A binder for this site on the bacterial protein-N(pi)-phosphohistidine--D-fructose phosphotransferase faces a mixed chemical problem. The largely helical surface sets nonpolar side chains among acidic and basic ones, so a nanobody must cover the greasy patches without stranding charges away from water. All structures and binding effects described here come from computation, not from experiment.

Target: MNILAITACPTGIAHTYMAAEQLERTGKQLGHTIKVETQGAMGLENRLTEEDIAHADALILAADIAVEGRDRFAALTRVVEVPVQAAIRNPAEIFARLEA

Starting nanobody: QVQLVESGGGMVQPGGSLRLSCAASGFTFSKYLMAWVRRAPGKGPEWVSTIGGFMSTLYYADSVKGRFTISRDNAKNTLYLQMNSLKPEDTALYYCARLDFEVDDQGVTEIIYWGQGTQVTVSS

In silico complex, binder last:
């Protein structure tokens, strides 16, 4: 699947980037294409483009706060929302929920 | 035994360039997210740039975007920061950091290993 993700944790400085790394690594190991936008201590990075969204099959929201620009994904129906720590702790479970 | 040793700091005029290096030992370098963090006089830590271990994804603070480039050489266990178009506000002690975590019944705890830092001073 073509999977998009957002990680966002403004209070956990490293959590945002550790979550992104775990999702990228696990998604690739499971045979997915994945792109992760981070909304953390260094601001918004790896912004998901309109083209990325148009080609996406699914979205993971791994966030402890309201995600910036959430309306960009209104057309996507396959969405999983979890706390940022869940993406660090057990990323494989998140991908399993997408496939259910 | 995690060791991070920064080098390459110094004094430079505004508009100049420096390249920082961080020699890493005591761990499998390629597996870890690495970061540069700076502490300016009278200020708290500012996260400057992060590079992923597995995917080598790059992250930059808005204040350095377009001027600084993070990179790593996993064969040499070395992290780099190329700093161009330096400004007086870039004056700081620059630390190399290894980002890690520990998972237990209570959740996820950040574990950050720091180097000693290398001083960058930008002044006319």
């Amino acid at each position: 699947m073509n999977i998009l993700a957002i990680t966002a944790c403004p209070t956990g400085i490293a959590h945002t980037y550790m979550a992104a790394e775990q999702l990228e690594r696990t998604g690739k190991q499971l045979g997915h294409t994945i792109k992760v936008e981070t909304q953390g201590a260094m601001g918004l990075e790896n912004r998901l483009t309109e083209e990325d969204i148009a080609h996406a099959d699914a979205l993971i929201l791994a966030a402890d706060i309201a995600v910036e620009g959430r309306d960009r994904f209104a057309a996507l129906t396959r969405v999983v929302e979890v706390p940022v720590q869940a993406a660090i702790r057990n990323p494989a479970e998140i991908f399993a929920r997408l496939e259910a | 035994q995690v060791q991070l040793v920064e080098s390459g700091g110094g004094m430079v005029q505004p508009g100049g360039s420096l390249r920082l290096s961080c020699a890493a030992s005591g761990f499998t370098f390629s597996k870890y997210l690495m970061a540069w963090v700076r502490r300016a006089p009278g200020k708290g830590p500012e996260w400057v740039s992060t590079i992923g271990g597995f995917m080598s994804t790059l992250y930059y603070a808005d204040s350095v975007k377009g001027r600084f480039t993070i990179s790593r050489d996993n064969a040499k266990n070395t992290l780099y920061l190329q700093m161009n178009s330096l400004k007086p506000e870039d004056t700081a002690l620059y630390y190399c950091a290894r980002l890690d975590f520990e998972v237990d019944d209570q959740g996820v705890t950040e574990i950050i290993y720091w180097g000693q830092g290398t001083q960058v001073t930008v002044s006319s």

Residues are numbered sequentially along each chain, without an antibody numbering scheme. All mutations are in the nanobody, and each variant is built from and compared with the best design so far.

## Variant 1: position 50

Thr50 to Ile, in CDR2, is expected to give a stronger binder. Threonine only grazes target Tyr17 and Met42, whereas isoleucine packs against both, probably because a larger, nonpolar side chain suits this hydrophobic patch. Ile50 is carried forward.

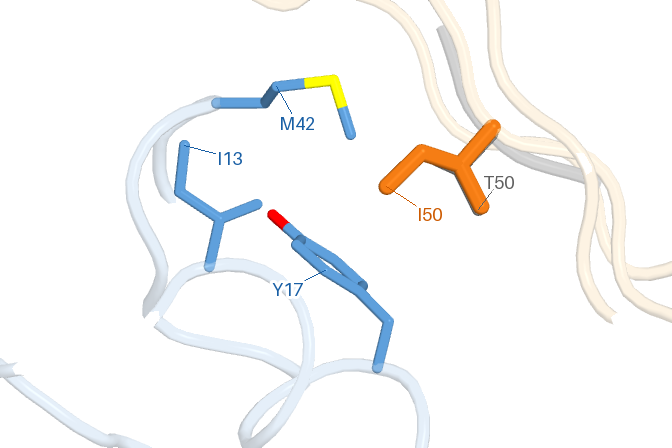
Thr50 to Ile, with the old side chain gray, the new one orange, and target Ile13, Tyr17 and Met42 blue. These views use one predicted model apiece and draw its polar contacts as dashes; a bond that most other predictions lack is treated as absent in the text.

## Variant 2: positions 57, 104 and 110

Thr57 to Arg in CDR2, with Asp104 to Trp and Glu110 to Gln in CDR3, performs about the same in silico. Arg57 replaces a hydrogen bond to target Glu24 with a salt bridge and also bonds to target Asn46. Trp104 loses a backbone hydrogen bond to target Arg89, and Gln110 bonds to the target backbone at Ala14 but no longer at Ile13. Gains and losses may cancel, and none of the mutations is kept.

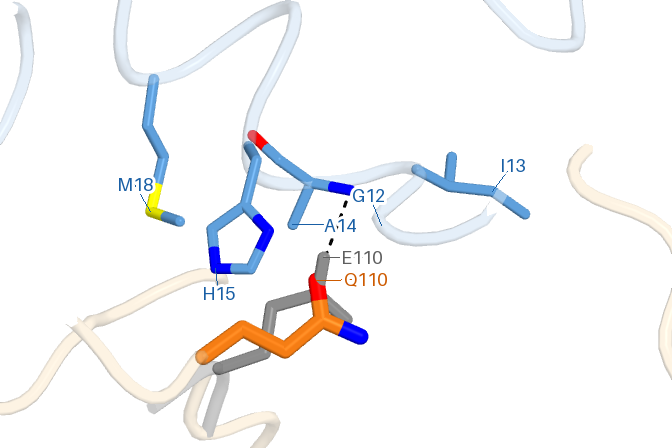
Glu110 to Gln beside target Gly12, Ile13, Ala14 and His15.

## Variant 3: position 33

Leu33 to Ile, in CDR1, leaves predicted binding essentially unchanged. The isomer still packs against target Met18 and Glu21 but loses Tyr17, while binder Glu110 gains a hydrogen bond to target His15. Either branched shape seems acceptable, and leucine stays.

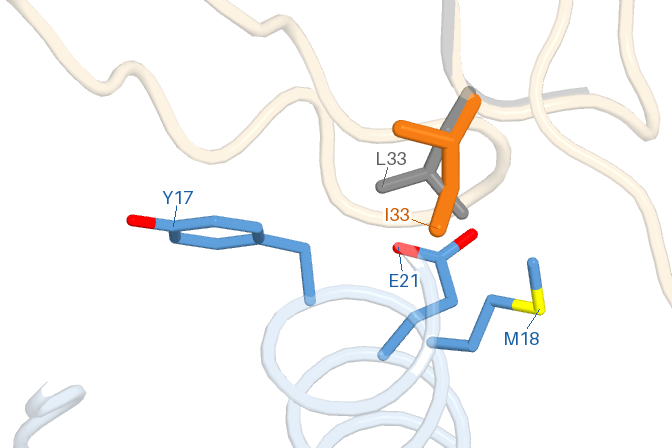
Leu33 to Ile with target Tyr17, Met18 and Glu21.

## Variant 4: position 110

With Glu110 to Leu, the nanobody is expected to be a much weaker binder. Glutamate hydrogen-bonds to the target backbone at Ile13 and Ala14, at the start of a helix, where exposed amides commonly welcome a carboxylate. The variant has no reliable modelled pose. Since the Gln110 variant holds its ground, the likely problem is that leucine's side chain cannot hydrogen-bond.

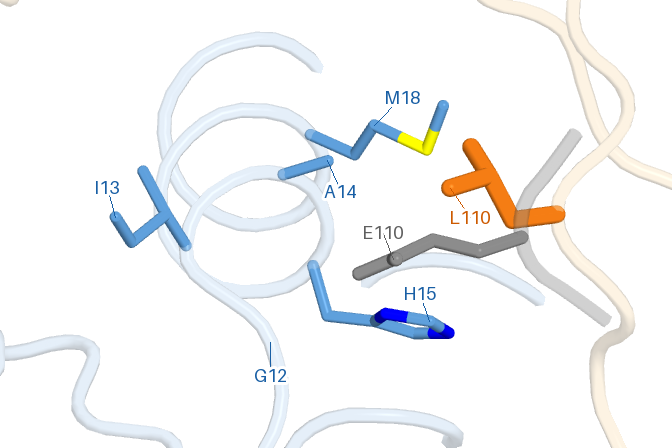
Glu110 to Leu near target Gly12, Ile13, Ala14 and His15.

## Variant 5: positions 59 and 101

Tyr59 to Leu in CDR2, paired with Phe101 to Val in CDR3, underperforms in silico. Leu59 keeps target Tyr17, Met42 and Glu45 but loses Thr38, and Val101 keeps target Met18 but loses Ile88. The smaller side chains appear to lack the rings' reach, though their effects cannot be separated.

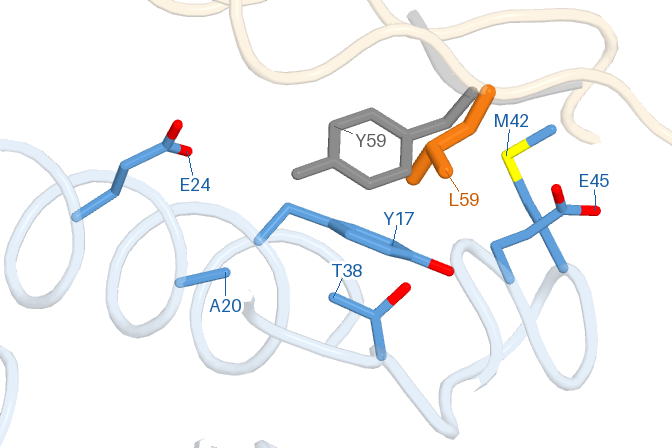
Tyr59 to Leu among target Tyr17, Thr38, Met42 and Glu45.

## Variant 6: position 59

Tyr59 to Lys underperforms by a wide margin in silico. Although target Glu45 offers an opposite charge nearby, no convincing complex emerges. A flexible, charged chain is probably a poor substitute for a ring lying against target Tyr17, Thr38 and Met42.

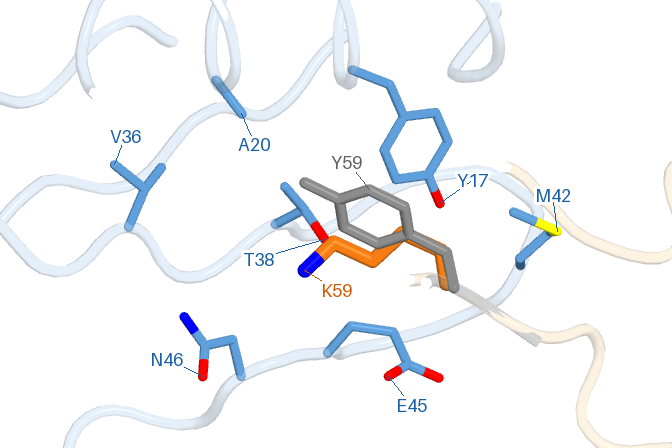
Tyr59 to Lys with target Tyr17, Thr38, Met42 and Glu45.

## Variant 7: positions 33, 54 and 58

A much weaker binder is expected from Leu33 to Asn combined with Phe54 to Tyr and Leu58 to His in CDR2. Beforehand, Leu33 packs against target Tyr17, Met18 and Glu21, Phe54 rests on target Arg25, and Leu58 hardly meets the target. Making position 33 polar may be costly, but the variant cannot be placed reliably, and any of the three could contribute.

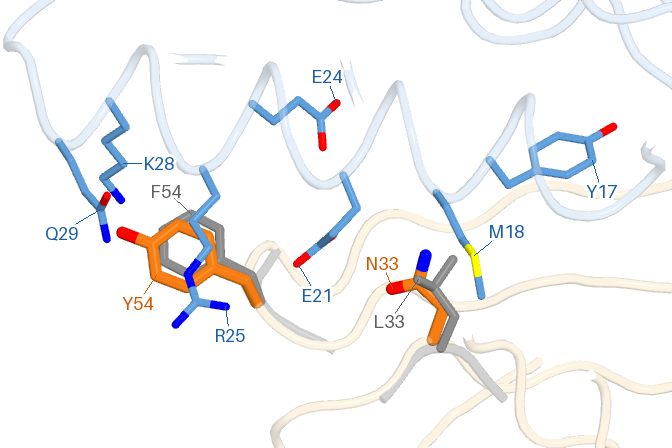
Phe54 to Tyr and Leu33 to Asn along target Tyr17, Met18, Glu21 and Arg25.

## Variant 8: positions 53 and 107

Gly53 to Glu in CDR2, with Gly107 to His in CDR3, outperforms the best design so far in silico. Glu53 forms a salt bridge with target Arg25, despite sitting near the like charge of target Glu21, while His107 only brushes target Gln85. CDR2 contacts also shift: Ser56 gains hydrogen bonds to target Glu24 and Asn46, as binder Met55 and Thr57 release that glutamate. Neither mutation can take sole credit, and both are carried forward.

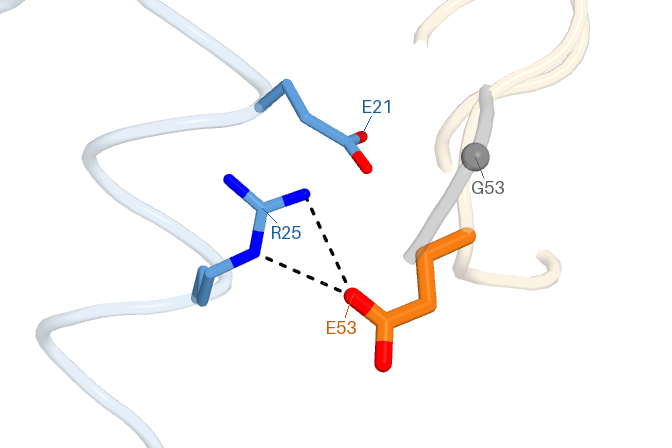
Gly53 to Glu beside target Glu21 and Arg25.

## Variant 9: positions 53, 54 and 101

The variant combining Glu53 to Gly, Phe54 to Ile and Phe101 to Tyr is expected to be a stronger binder. Gly53 gives up the salt bridge but also removes the likely repulsion from target Glu21. Ile54 makes a backbone hydrogen bond to that glutamate, and neighbouring Met55 now packs against target Glu21, Glu24 and Arg25, although binder Ser56 loses its hydrogen bonds. Tyr101 touches target Met18 and Ile88, as phenylalanine does. All three mutations are kept, alongside Ile50 and His107.

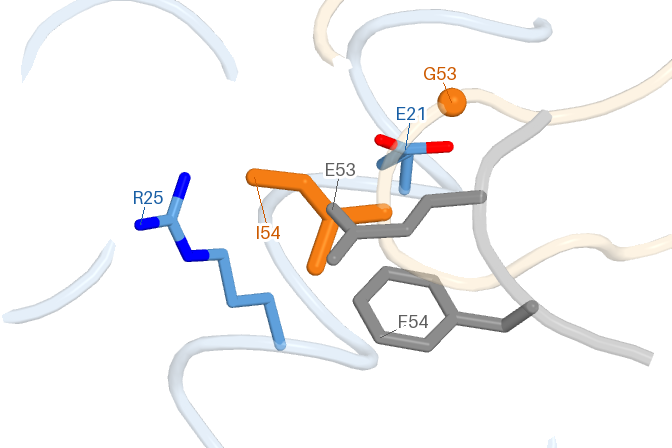
Phe54 to Ile and Glu53 to Gly near target Glu21 and Arg25, with the old binder laid onto the new pose.

## Variant 10: position 56

Ser56 to Tyr is expected to make a far weaker binder. Serine only skims target Glu21, and the variant yields no trustworthy pose, so contacts offer little explanation. A large ring may disturb the CDR2 loop.

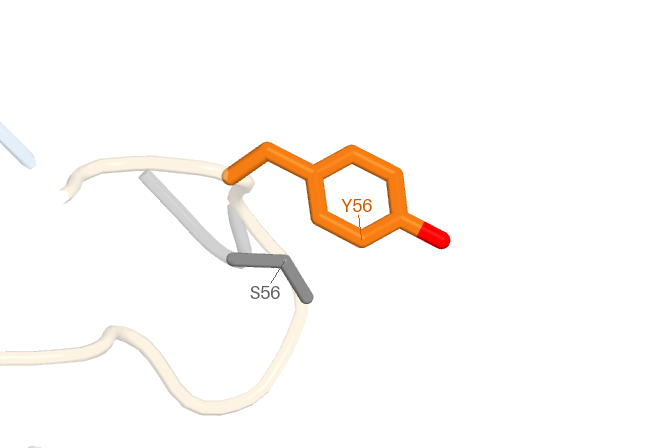
Ser56 to Tyr, with the variant laid onto the earlier design's pose.

## Variant 11: positions 56 and 101

Together, Ser56 to Asp and Tyr101 to Phe underperform in silico. Asp56 finds no lasting partner, and Phe101 retains target Met18 and Ile88. An added acid near target Glu21 could be unfavorable, but the contacts do not single out a cause.

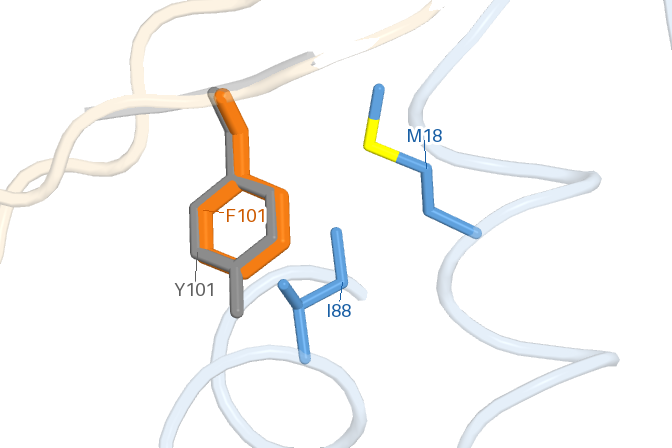
Tyr101 to Phe with target Met18 and Ile88.

## Variant 12: positions 53 and 106

Gly53 to His, with Gln106 to Tyr in CDR3, underperforms heavily in silico. His53 adds contacts with target Glu21 and Arg25, but binder Met55 loses its packing on those same residues. Tyr106 still lies against target Arg89, without glutamine's backbone hydrogen bond. The new contacts apparently fail to repay these losses.

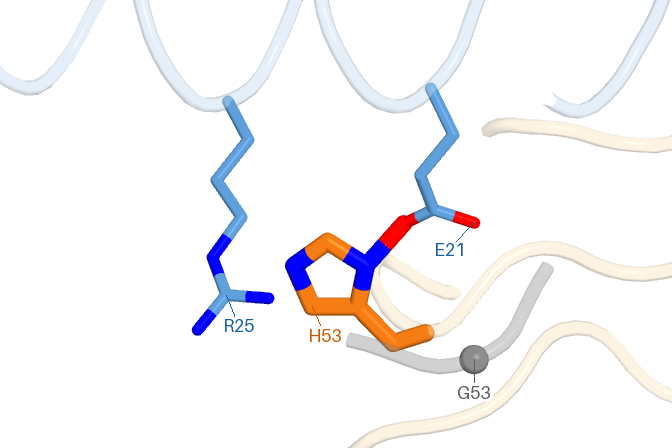
Gly53 to His beside target Glu21 and Arg25.

## Variant 13: positions 55, 101 and 107

A weaker binder is expected from Met55 to Thr, Tyr101 to Phe and His107 to Gly. The shorter Thr55 hydrogen-bonds to target Glu21 but no longer reaches Arg25 or Lys28. In CDR3, Phe101 keeps its packing partners, while Gly107 and Gln106 lack the earlier hydrogen bonds to target Gln85 and Arg89, respectively. The cost may be shared between the loops.

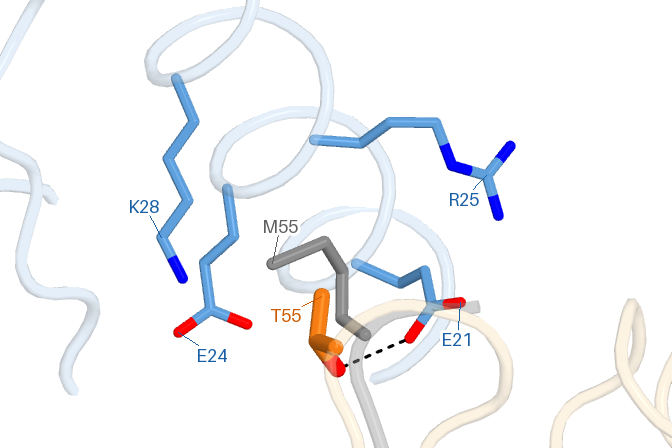
Met55 to Thr with target Glu21, Glu24, Arg25 and Lys28.

## Variant 14: positions 52 and 109

Gly52 to Asn in CDR2, plus Thr109 to Ser in CDR3, greatly underperforms in silico. Asn52 packs against target Glu21 and bonds to Glu24, yet binder Ile54 loses its hold on target Glu21 and Arg25. Position 109 stays marginal to the interface. A side chain at 52 may displace the loop, although that mutation is not tested alone.

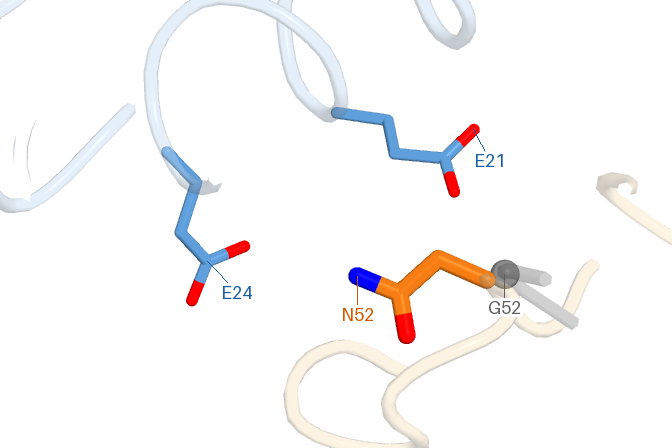
Gly52 to Asn near target Glu21 and Glu24.

## Variant 15: position 101

On its own, Tyr101 to Phe is expected to give a much weaker binder. Phenylalanine keeps target Met18 and Ile88 and even adds Gln22, so the contacts do not explain the drop. The comparison isolates the hydroxyl as important to the prediction, although variants 11 and 13 also remove it and suffer less.

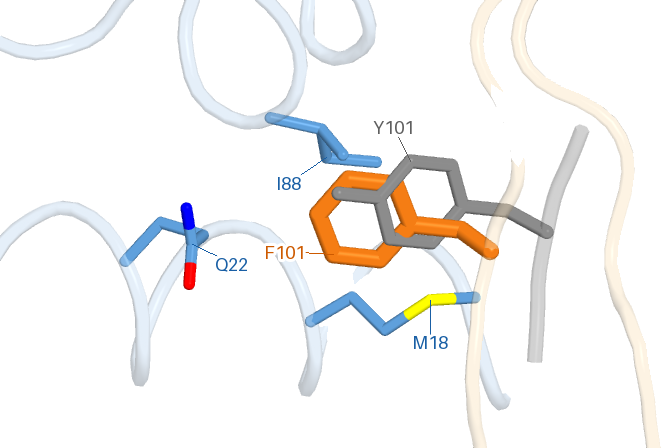
Tyr101 to Phe among target Met18, Gln22 and Ile88.

## Variant 16: positions 50, 100 and 103

Ile50 to Thr, with Asp100 to Asn and Val103 to Ile in CDR3, underperforms sharply in silico. Both Thr50 and framework Trp47 lose their packing on target Met42. Asn100 remains peripheral, and Ile103 gains contact with target Arg89. In light of variant 1, the loss of isoleucine is the likeliest contributor.

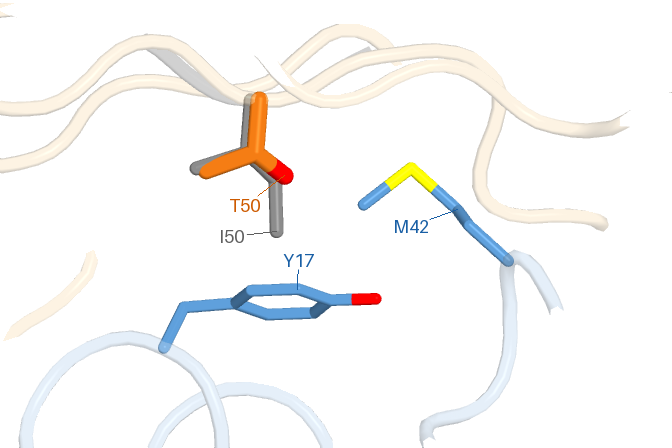
Ile50 to Thr beside target Tyr17 and Met42.

## Variant 17: positions 53 and 59

With Gly53 to His and Tyr59 to Met, the nanobody is expected to be a far weaker binder. No dependable pose is available to interpret. Removing the ring from target Tyr17, Thr38 and Met42 plausibly hurts, as in variants 5 and 6, but His53 also appears in the underperforming variant 12.

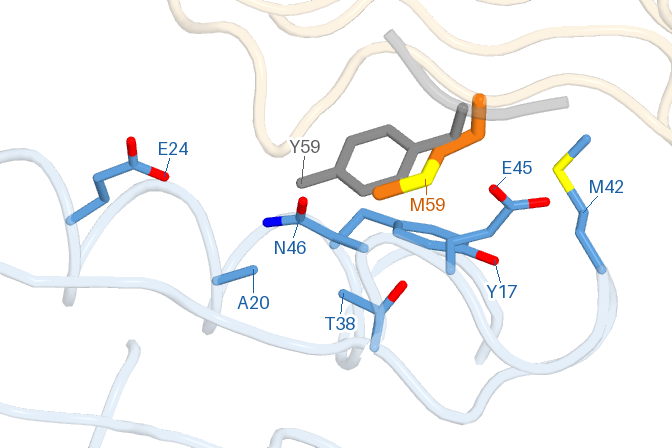
Tyr59 to Met with target Tyr17, Thr38, Met42 and Glu45.

## What the target asks of a binder

The best design overall is variant 9, which is expected to be a much stronger binder than the start, though its modelled interface is only moderately confident. It differs from the start by Thr50 to Ile, Phe54 to Ile, Phe101 to Tyr and Gly107 to His.

Final nanobody: QVQLVESGGGMVQPGGSLRLSCAASGFTFSKYLMAWVRRAPGKGPEWVSIIGGIMSTLYYADSVKGRFTISRDNAKNTLYLQMNSLKPEDTALYYCARLDYEVDDQHVTEIIYWGQGTQVTVSS

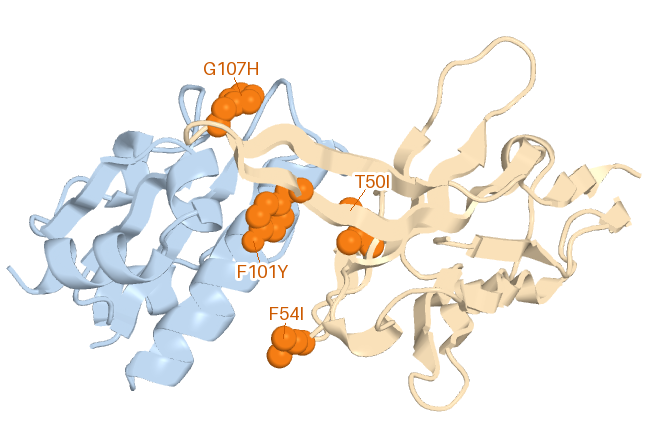
The final complex, with the target pale blue, the binder pale orange and the side chains that differ from the start as orange spheres.

The predictions favor nonpolar cover for target Tyr17, Met18 and Met42, supplied by leucine or isoleucine at binder position 33, Trp47, Ile50 and the rings of Tyr59 and Tyr101. Beside this core, they favor a hydrogen-bond acceptor such as glutamate at 110, facing the target backbone at Ile13 and Ala14. Binder Ile54 and the long Met55 lie along the target helix around Glu21 and Arg25, while binder residues 106 to 108 hydrogen-bond to target Gln85 and Arg89.

The clearest things to avoid are leucine at binder position 110, lysine at 59, tyrosine at 56, phenylalanine at 101 and threonine at 50. Combined mutations also argue, less directly, against asparagine at 52 and histidine at 53, whose new contacts come with losses among their neighbours.